# Fitting a helical minibinder to an insulin receptor-like surface

A surface made largely of loops poses an awkward chemical problem. Its exposed backbone groups are already well served by water, and its nonpolar side chains sit among charged ones, so a binder has to cover the greasy parts without stranding the polar ones. The target here was such a surface, on an insulin receptor-like protein from bony vertebrates, and the binder was a helical miniprotein of 86 residues.

Target sequence: MCCRICPTICKSHGCTAEGLCCHSECLGNCSEPDDPTKCVACRNFYLDGRCVETCPPPYYHFQDWRCVNFSFCQDLHNKCKNSRRQGCHQYVIHNNKCIPECPSGYTMNSSNLMCTPCLGPCPKVCHLLEGEKTIDSVTSAQELRGCTIINGSLIINIRGGSECSGGRACRLLGSTLPVSTPEQCLETHQWSHARNNVLPNLGFTAQSWTHHNIVISFQ

Starting binder: MAETEFERWLRAQGASPQEIEDIAMGLLAIAYRARRRGESEEVAVARFREMLKPELGLTEEDEAWLDAGKIGKLEEFYREVVRRAE

Predicted structure:
């Protein structure tokens, strides 16, 4: 419609120079009338040289313009996962679509990349702005409310606590390679005290950690 | 016809002629939809950039190169692809 005047009955599909309507799955123009393999652009989705209304199994809808197979979506997912870059998405599959992330209330099954409903609160990964956060008050601790996994390190610096008094910090390592251990609190005898006696009074517990993450639970 | 810098770059990245044509088809869908909505070329090119990032795995260096020069590489490609389709 925008570049060539077509008969009204052709709608948005377009027409040839002779005024013959493009296939109903074409958008804007075509090289041959009534042929979904001859569209200049697709109204809905593109698959293997033809415009289709929906992507048939075993294909998935991608970015509202084409159909992709599982391995394409898996490659996007793995490229992000393996790169450790912060600006990418670990693509997942939901409702026959390859999308950047699971919708709210869903979590990914890593074996098939499919989103499934969470059985309770969904895991939420919170990335610390500078890779670490100092917890020096109830207020600063409560800023983590809603997170279940902290990507980064927590530095426990509560003045007046018996085991951490005098301005000493207890560092919970969660996201540095190659080291992540609970014994890296500055005063090793103070780690178990901070974990067992200080953190619960701030409203959460550090339950476990890996090379990259600290698992937390709020009361 | 004349090959844009973006097309040359895609071929240097190993894209086949069919892969480049597929990218152009996706761009035309964006362009035709933008025209129906009364959206500017600038908006359409921005949508195209966002579509390309995951498909091509664009790095920050790639994006800087795409934006370099008086006319962006994607803007040049957009204009040429639309012109060829008309």
């Amino acid at each position: 419609m925008c570049c060539r005047i077509c008969p009204t009955i052709c709608k948005s599909h377009g027409c040839t120079a002779e005024g013959l309507c493009c296939h109903s799955e074409c958008l804007g123009n075509c090289s041959e009338p009534d042929d979904p393999t001859k569209c200049v652009a697709c109204r809905n989705f593109y698959l293997d040289g033809r415009c289709v209304e929906t992507c048939p199994p075993p294909y998935y809808h991608f970015q509202d313009w084409r159909c992709v197979n599982f391995s394409f979506c898996q490659d996007l997912h793995n490229k992000c996962k393996n790169s450790r870059r912060q600006g990418c998405h670990q693509y997942v599959i939901h409702n026959n679509k390859c999308i950047p992330e699971c919708p709210s209330g869903y979590t990914m099954n890593s074996s098939n990349l499919m989103c499934t409903p969470c059985l309770g609160p969904c895991p939420k990964v919170c990335h610390l702005l500078e890779g670490e956060k100092t917890i020096d008050s109830v207020t600063s601790a409560q800023e983590l409310r809603g997170c279940t996994i902290i990507n980064g390190s927590l530095i426990i610096n509560i003045r007046g606590g018996s085991e951490c008094s005098g301005g000493r910090a207890c560092r919970l390592l969660g996201s540095t390679l190659p080291v992540s251990t609970p014994e890296q609190c500055l005063e090793t005898h103070q780690w178990s005290h901070a974990r067992n006696n200080v953190l619960p009074n701030l409203g959460f517990t550090a339950q476990s950690w890996t090379h990259h993450n600290i698992v937390i639970s709020f009361q | 016809m004349a090959e844009t810098e973006f097309e040359r770059w895609l071929r240097a990245q190993g894209a086949s002629p069919q892969e480049i044509e597929d990218i152009a088809m996706g761009l035309l869908a964006i362009a035709y939809r933008a025209r129906r909505r009364g959206e500017s070329e600038e908006v359409a090119v921005a949508r195209f950039r966002e579509m390309l990032k995951p498909e091509l795995g664009l790095t920050e260096e790639d994006e800087a190169w795409l934006d370099a020069g008086k006319i962006g590489k994607l803007e040049e490609f957009y204009r040429e692809v639309v012109r060829r389709a008309e």

All structures and changes in binding were predicted computationally, and none was confirmed by measurement. Each design was compared with the parent, meaning the best design up to that point.

## The target's loops and aromatic side chains

The first substitution was R33E, in the binder's helix 2, where Arg33 hydrogen-bonded to the backbone of target Arg43. In this variant, the predicted interaction was greatly weakened. No reliable bound arrangement emerged. Arginine can donate hydrogen bonds to backbone carbonyls, whereas a carboxylate would probably repel them.

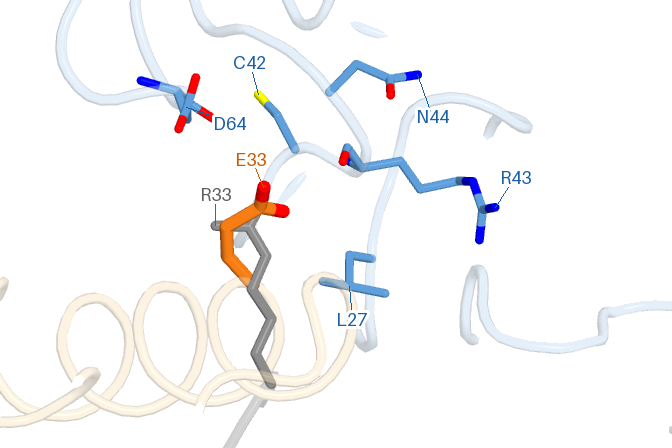
R33E near target Arg43 and Asp64, with the old side chain in gray, the new one in orange and target residues in blue. Only one of the repeated predictions is pictured each time, with dashes for its possible hydrogen bonds; some don't hold up in repeat predictions, and the text doesn't count them.

Next came P54D in helix 3, where the binder's proline rested against target Leu76 and Tyr91. This tended to leave modelled binding alone, and it was not kept. Asp54 lost Leu76 but stayed against Tyr91 and hydrogen-bonded to it, plausibly an even trade.

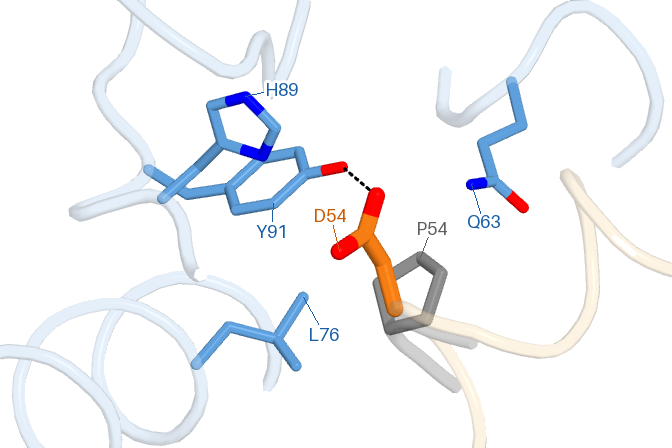
P54D beside target Leu76 and Tyr91.

Another design paired D22S with E86I. The binder's Asp22 lay against target Tyr46 and hydrogen-bonded to it, while its terminal Glu86 touched target Cys3. The computed verdict was an impaired binder, with no dependable pose. Serine may have been too short to reach Tyr46, but neither substitution was tested alone.

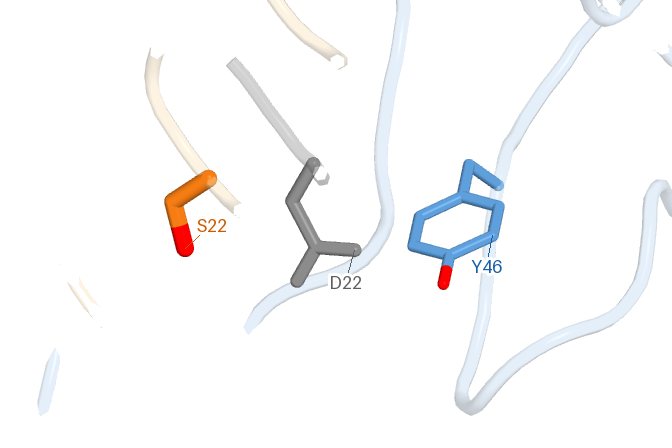
D22S near target Tyr46, with the variant laid onto the parent's pose.

A29Q lengthened a helix 2 residue that only grazed target Leu27, Ala41 and Cys42. Predicted affinity was far higher, and this design became the parent. Gln29 hydrogen-bonded to the backbone of target Cys42 and Asn44, and binder Tyr32 gained contact with target Val40. An amide can both donate and accept hydrogen bonds, which probably suited a loop that alanine could hardly reach.

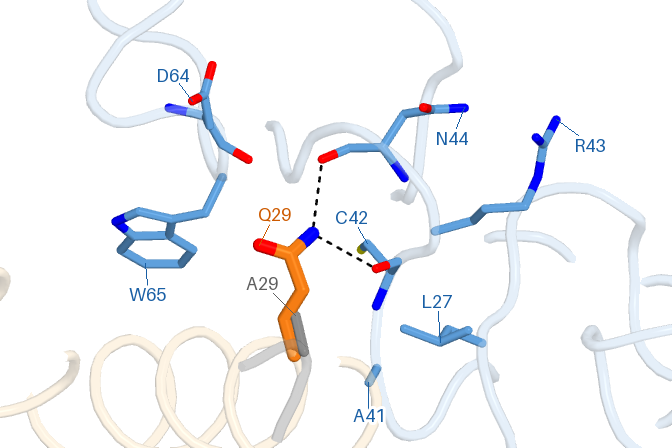
A29Q beside target Cys42, Arg43 and Asn44.

## The edges of the interface

L56P and E63L were tried together. Binder Leu56, in helix 3, had no lasting target contact, and Glu63, in helix 4, formed a salt bridge with target Arg85. The pair hurt predicted binding badly, leaving no credible pose. Proline lacks the backbone NH that a helix relies on, so damage to the binder's fold was one possible cause.

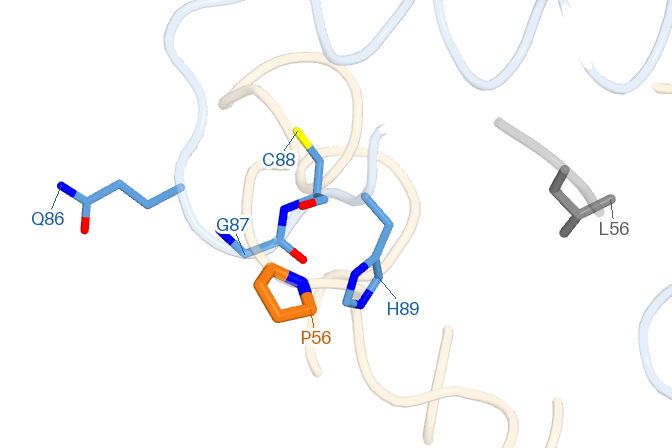
L56P near target Gln86 to His89, with the variant laid onto the parent's pose.

A85G trimmed a residue in the binder's helix 5 that just brushed target Asn29 and Val40. The modelled interaction was weakened. Gly85 made a backbone hydrogen bond to Asn29, but binder Tyr32 lost its contact with target Ala41. Glycine's flexibility may have loosened the end of the helix.

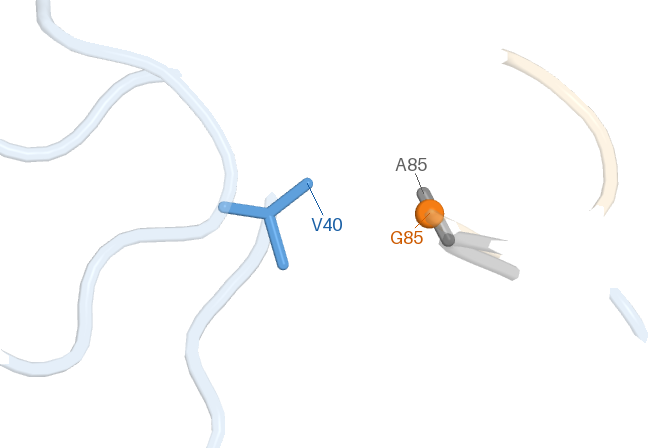
A85G near target Val40.

E63L was then tested alone, replacing the binder glutamate that paired with target Arg85. It tended to leave predicted binding where it was, and the parent stayed. Leu63 found no regular partner, so the salt bridge seemed dispensable, as exposed ones often are. That pointed to L56P as the likelier cause of the earlier pair's loss.

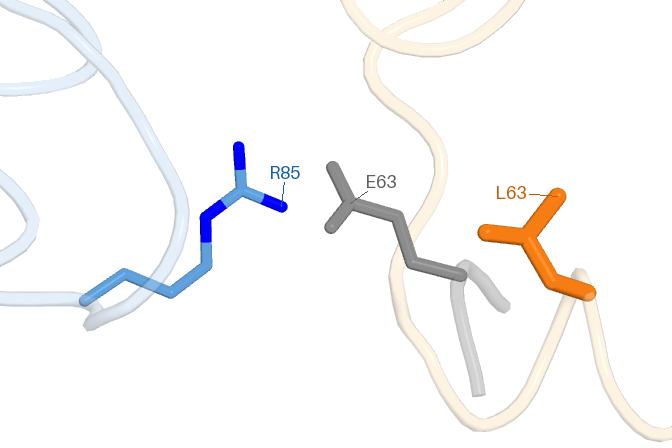
E63L near target Arg85.

## The faces of helices 2 and 3

Q29R and R33M changed the binder residues that hydrogen-bonded to the target backbone, Gln29 at Cys42 and Asn44, and Arg33 at Arg43. The predicted verdict was a severely impaired binder. Arg29 bonded to the backbone of target Cys42, Arg43 and Asp64 and touched Trp65, while Met33 lay against target Leu27. Elsewhere, binder Tyr32 and Arg35 reached target Met1, and binder Glu61 paired with target Arg85. Those gains may not have repaid the lost bonds to Asn44 and from Arg33, though the blame could not be divided.

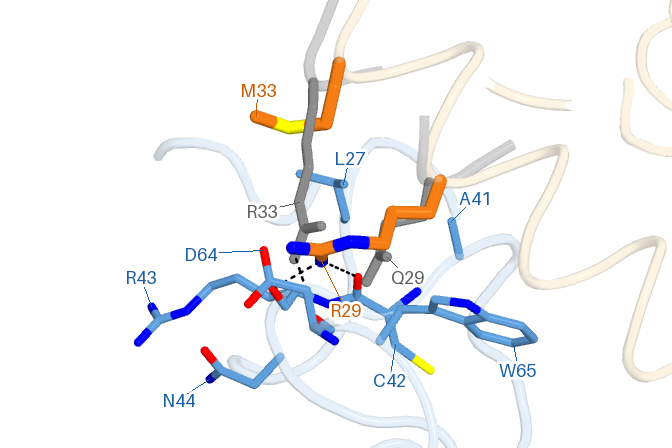
Q29R and R33M among target Leu27, Cys42, Arg43, Asn44, Asp64 and Trp65.

G26A came with Y32L, both in helix 2. Binder Gly26 skimmed target Trp65, and Tyr32 spread across target Leu27, Gly28, Val40 and Ala41. Computed affinity was far lower than the parent's, and the binder found no convincing placement. A methyl group might have crowded Trp65, or leucine might have covered too little of the loops.

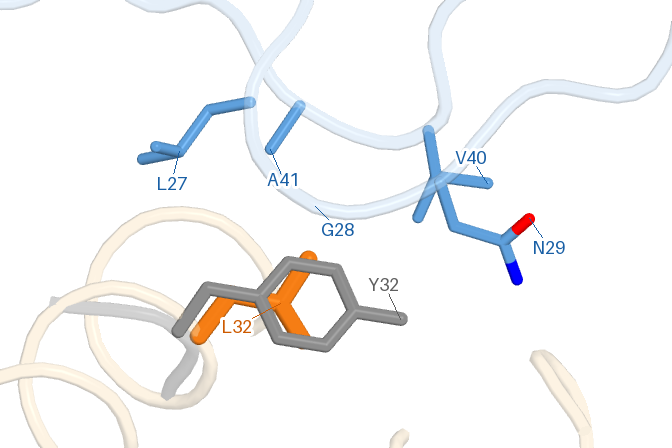
Y32L near target Leu27, Gly28, Val40 and Ala41.

Y32W put a larger ring in place of that same binder tyrosine. The change hurt predicted binding. Trp32 kept target Leu27 and Gly28 and reached Ser12, but gave up Val40 and Ala41. Shape therefore seemed to matter here more than bulk.

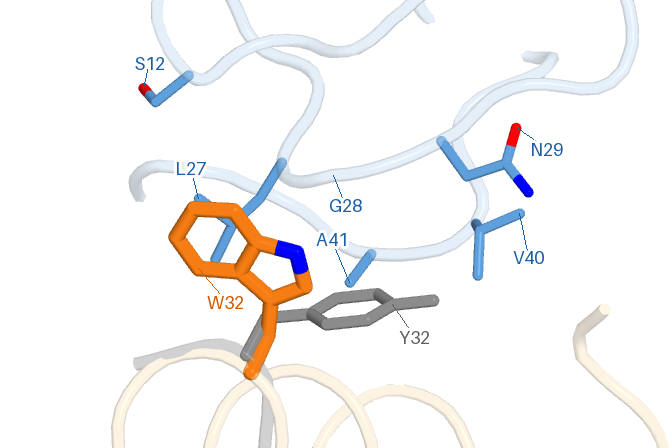
Y32W among target Ser12, Leu27, Gly28, Val40 and Ala41.

L28Y was combined with E55I. Binder Leu28 touched target Val40. Binder Glu55 lay against target Phe62 and Trp65, hydrogen-bonded to Gln63 and Trp65, and formed a salt bridge with Arg66. In this variant, the computed interaction was weakened. Tyr28 added target Ala41 and binder Asp62 paired with target Arg85, but Ile55 retained only Phe62. Losing glutamate's polar network was a plausible cause, although it was not isolated.

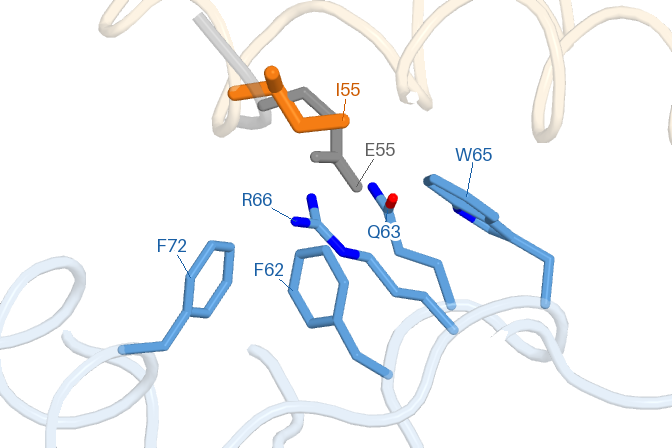
E55I beside target Phe62, Gln63, Trp65 and Arg66.

## Around the target's Tyr46 and Tyr91

D22E was paired with E63L, replacing the binder aspartate that touched and hydrogen-bonded to target Tyr46, and the glutamate bridged to target Arg85. This combination tended to improve modelled binding, and both substitutions entered the parent. Glu22 kept the same contacts with Tyr46, Leu63 had no steady partner, and binder Tyr32 lost target Val40. Since E63L alone had been neutral, D22E probably supplied the gain. The contacts did not explain it, though a longer side chain might meet the tyrosine with less strain.

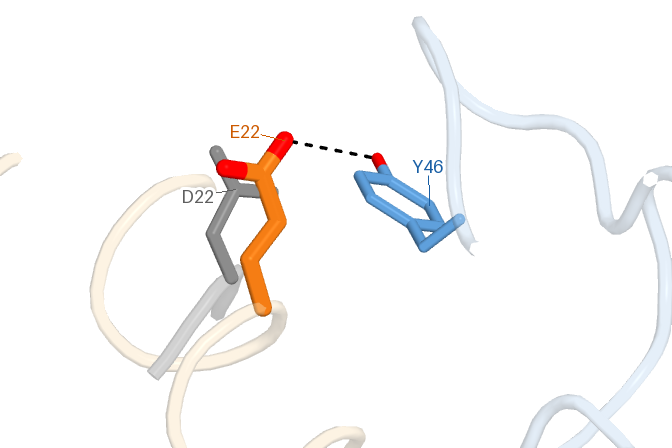
D22E beside target Tyr46.

M25L and A85M followed. Binder Met25 lay across target Val40 and Tyr46, and Ala85 now made a backbone hydrogen bond to target Asn29. The modelled verdict was an impaired binder. Leu25 held Tyr46 but exchanged Val40 for Trp65, while Met85 touched Val40 and lost the bond to Asn29. Branched leucine may have fitted less well than flexible methionine, but either substitution could have been responsible.

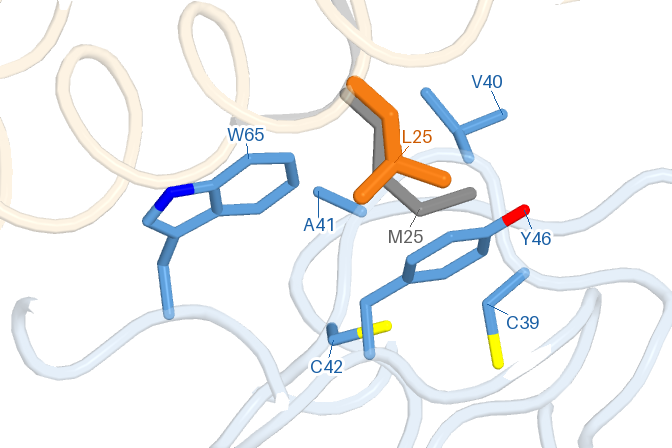
M25L among target Val40, Tyr46 and Trp65.

M25G removed that methionine side chain from Val40 and Tyr46, while E86L replaced a terminal binder residue that scarcely met target Met1. Predicted affinity was much lower. Gly25 made only glancing contact with target Val40 and Ala41, and binder Glu55 no longer lay against target Trp65. Leu86 did settle on target Met1 and Cys2, and binder Gln29 on Cys42. A gap left at position 25 may have outweighed these additions, though the pairing left that uncertain.

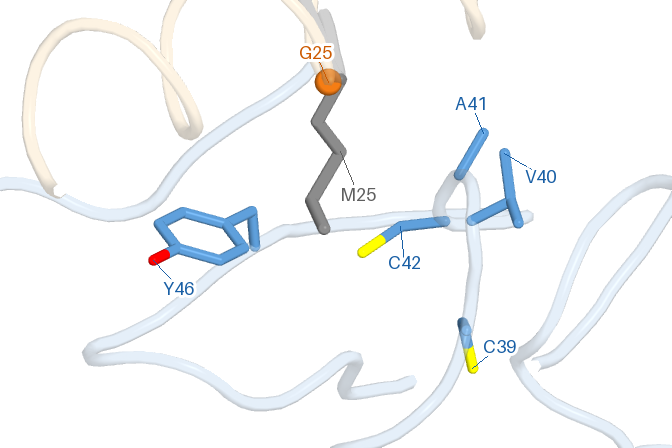
M25G near target Val40, Ala41 and Tyr46.

P54D returned alongside E76R. In this parent, binder Pro54 touched target Phe62 as well as Leu76 and Tyr91, while binder Glu76, in helix 5, had no persistent target contact. The pair hurt computed binding greatly. Asp54 touched and hydrogen-bonded to Tyr91 only, Arg76 found no partner, and binder Glu55 lost its hydrogen bond to target Gln63. P54D had been neutral in the starting design, so either proline now mattered more or the charge reversal disturbed the binder.

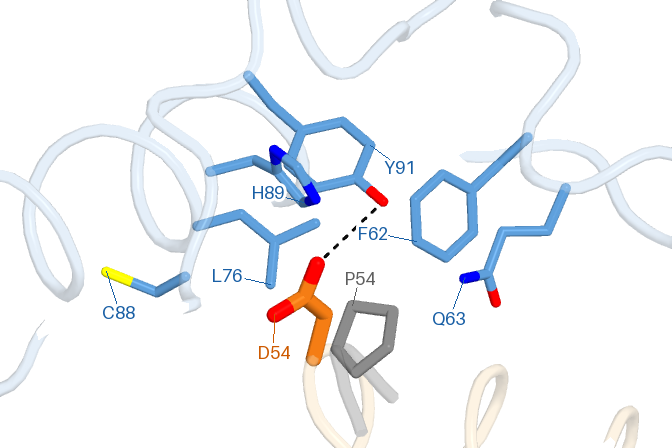
P54D among target Phe62, Gln63, Leu76 and Tyr91.

Q18K altered a helix 2 residue that had no consistent contact with the target. The predicted interaction was preserved, and the substitution was not kept. Lys18 formed a salt bridge with target Asp48, probably too exposed to water to add much.

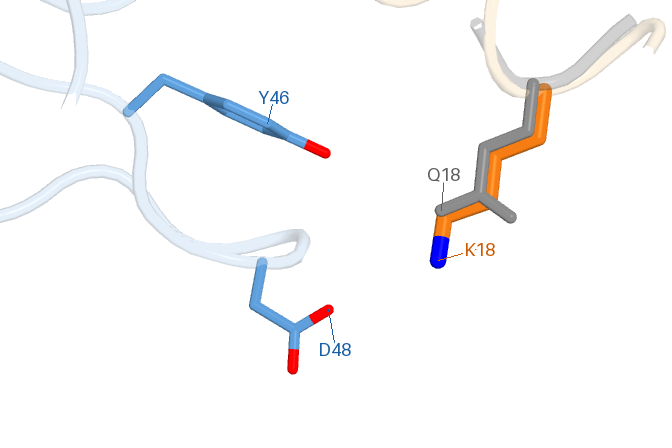
Q18K near target Tyr46 and Asp48.

## What this target wants from a binder

The best design carried D22E, A29Q and E63L. It was predicted to bind far better than the starting binder, with a confidently modelled interface.

Final binder: MAETEFERWLRAQGASPQEIEEIAMGLLQIAYRARRRGESEEVAVARFREMLKPELGLTEEDLAWLDAGKIGKLEEFYREVVRRAE

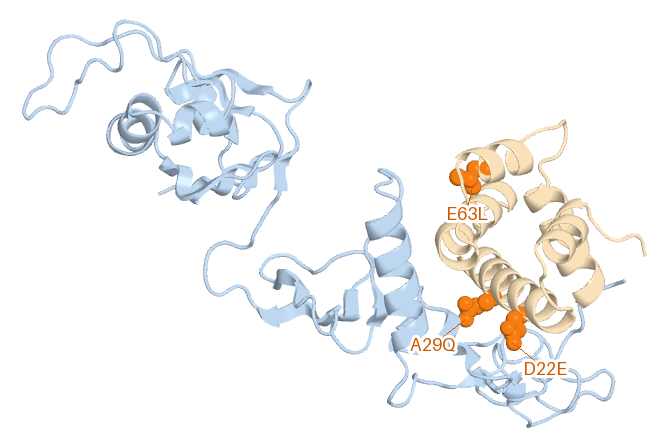
The whole final complex, with the target in pale blue, the binder in pale orange and the side chains that differ from the start as orange spheres.

The predictions favored a helix 2 that offered hydrogen bonds to the target's exposed backbone: glutamine at binder position 29 for Cys42 and Asn44, and arginine at 33 for Arg43 and Asp64. They favored tyrosine at 32 over the target's Leu27, Gly28 and Ala41. With less certainty, because the evidence came from paired substitutions, they favored glutamate at 22 for Tyr46, and methionine at 25 and leucine at 28 around Val40.

On helix 3, the favored design placed Met51 against target Trp65 and Pro54 against Phe62, Leu76 and Tyr91. Its Glu55 combined packing with polar bonds to target Gln63, Trp65 and Arg66.

The predictions argued against an acid at binder position 33, tryptophan at 32, glycine at 85 and, probably, proline at 56 or glycine at 25. Salt bridges from positions 18 and 63 made little computed difference. Extra contacts at the margins were not enough in designs that gave up central ones.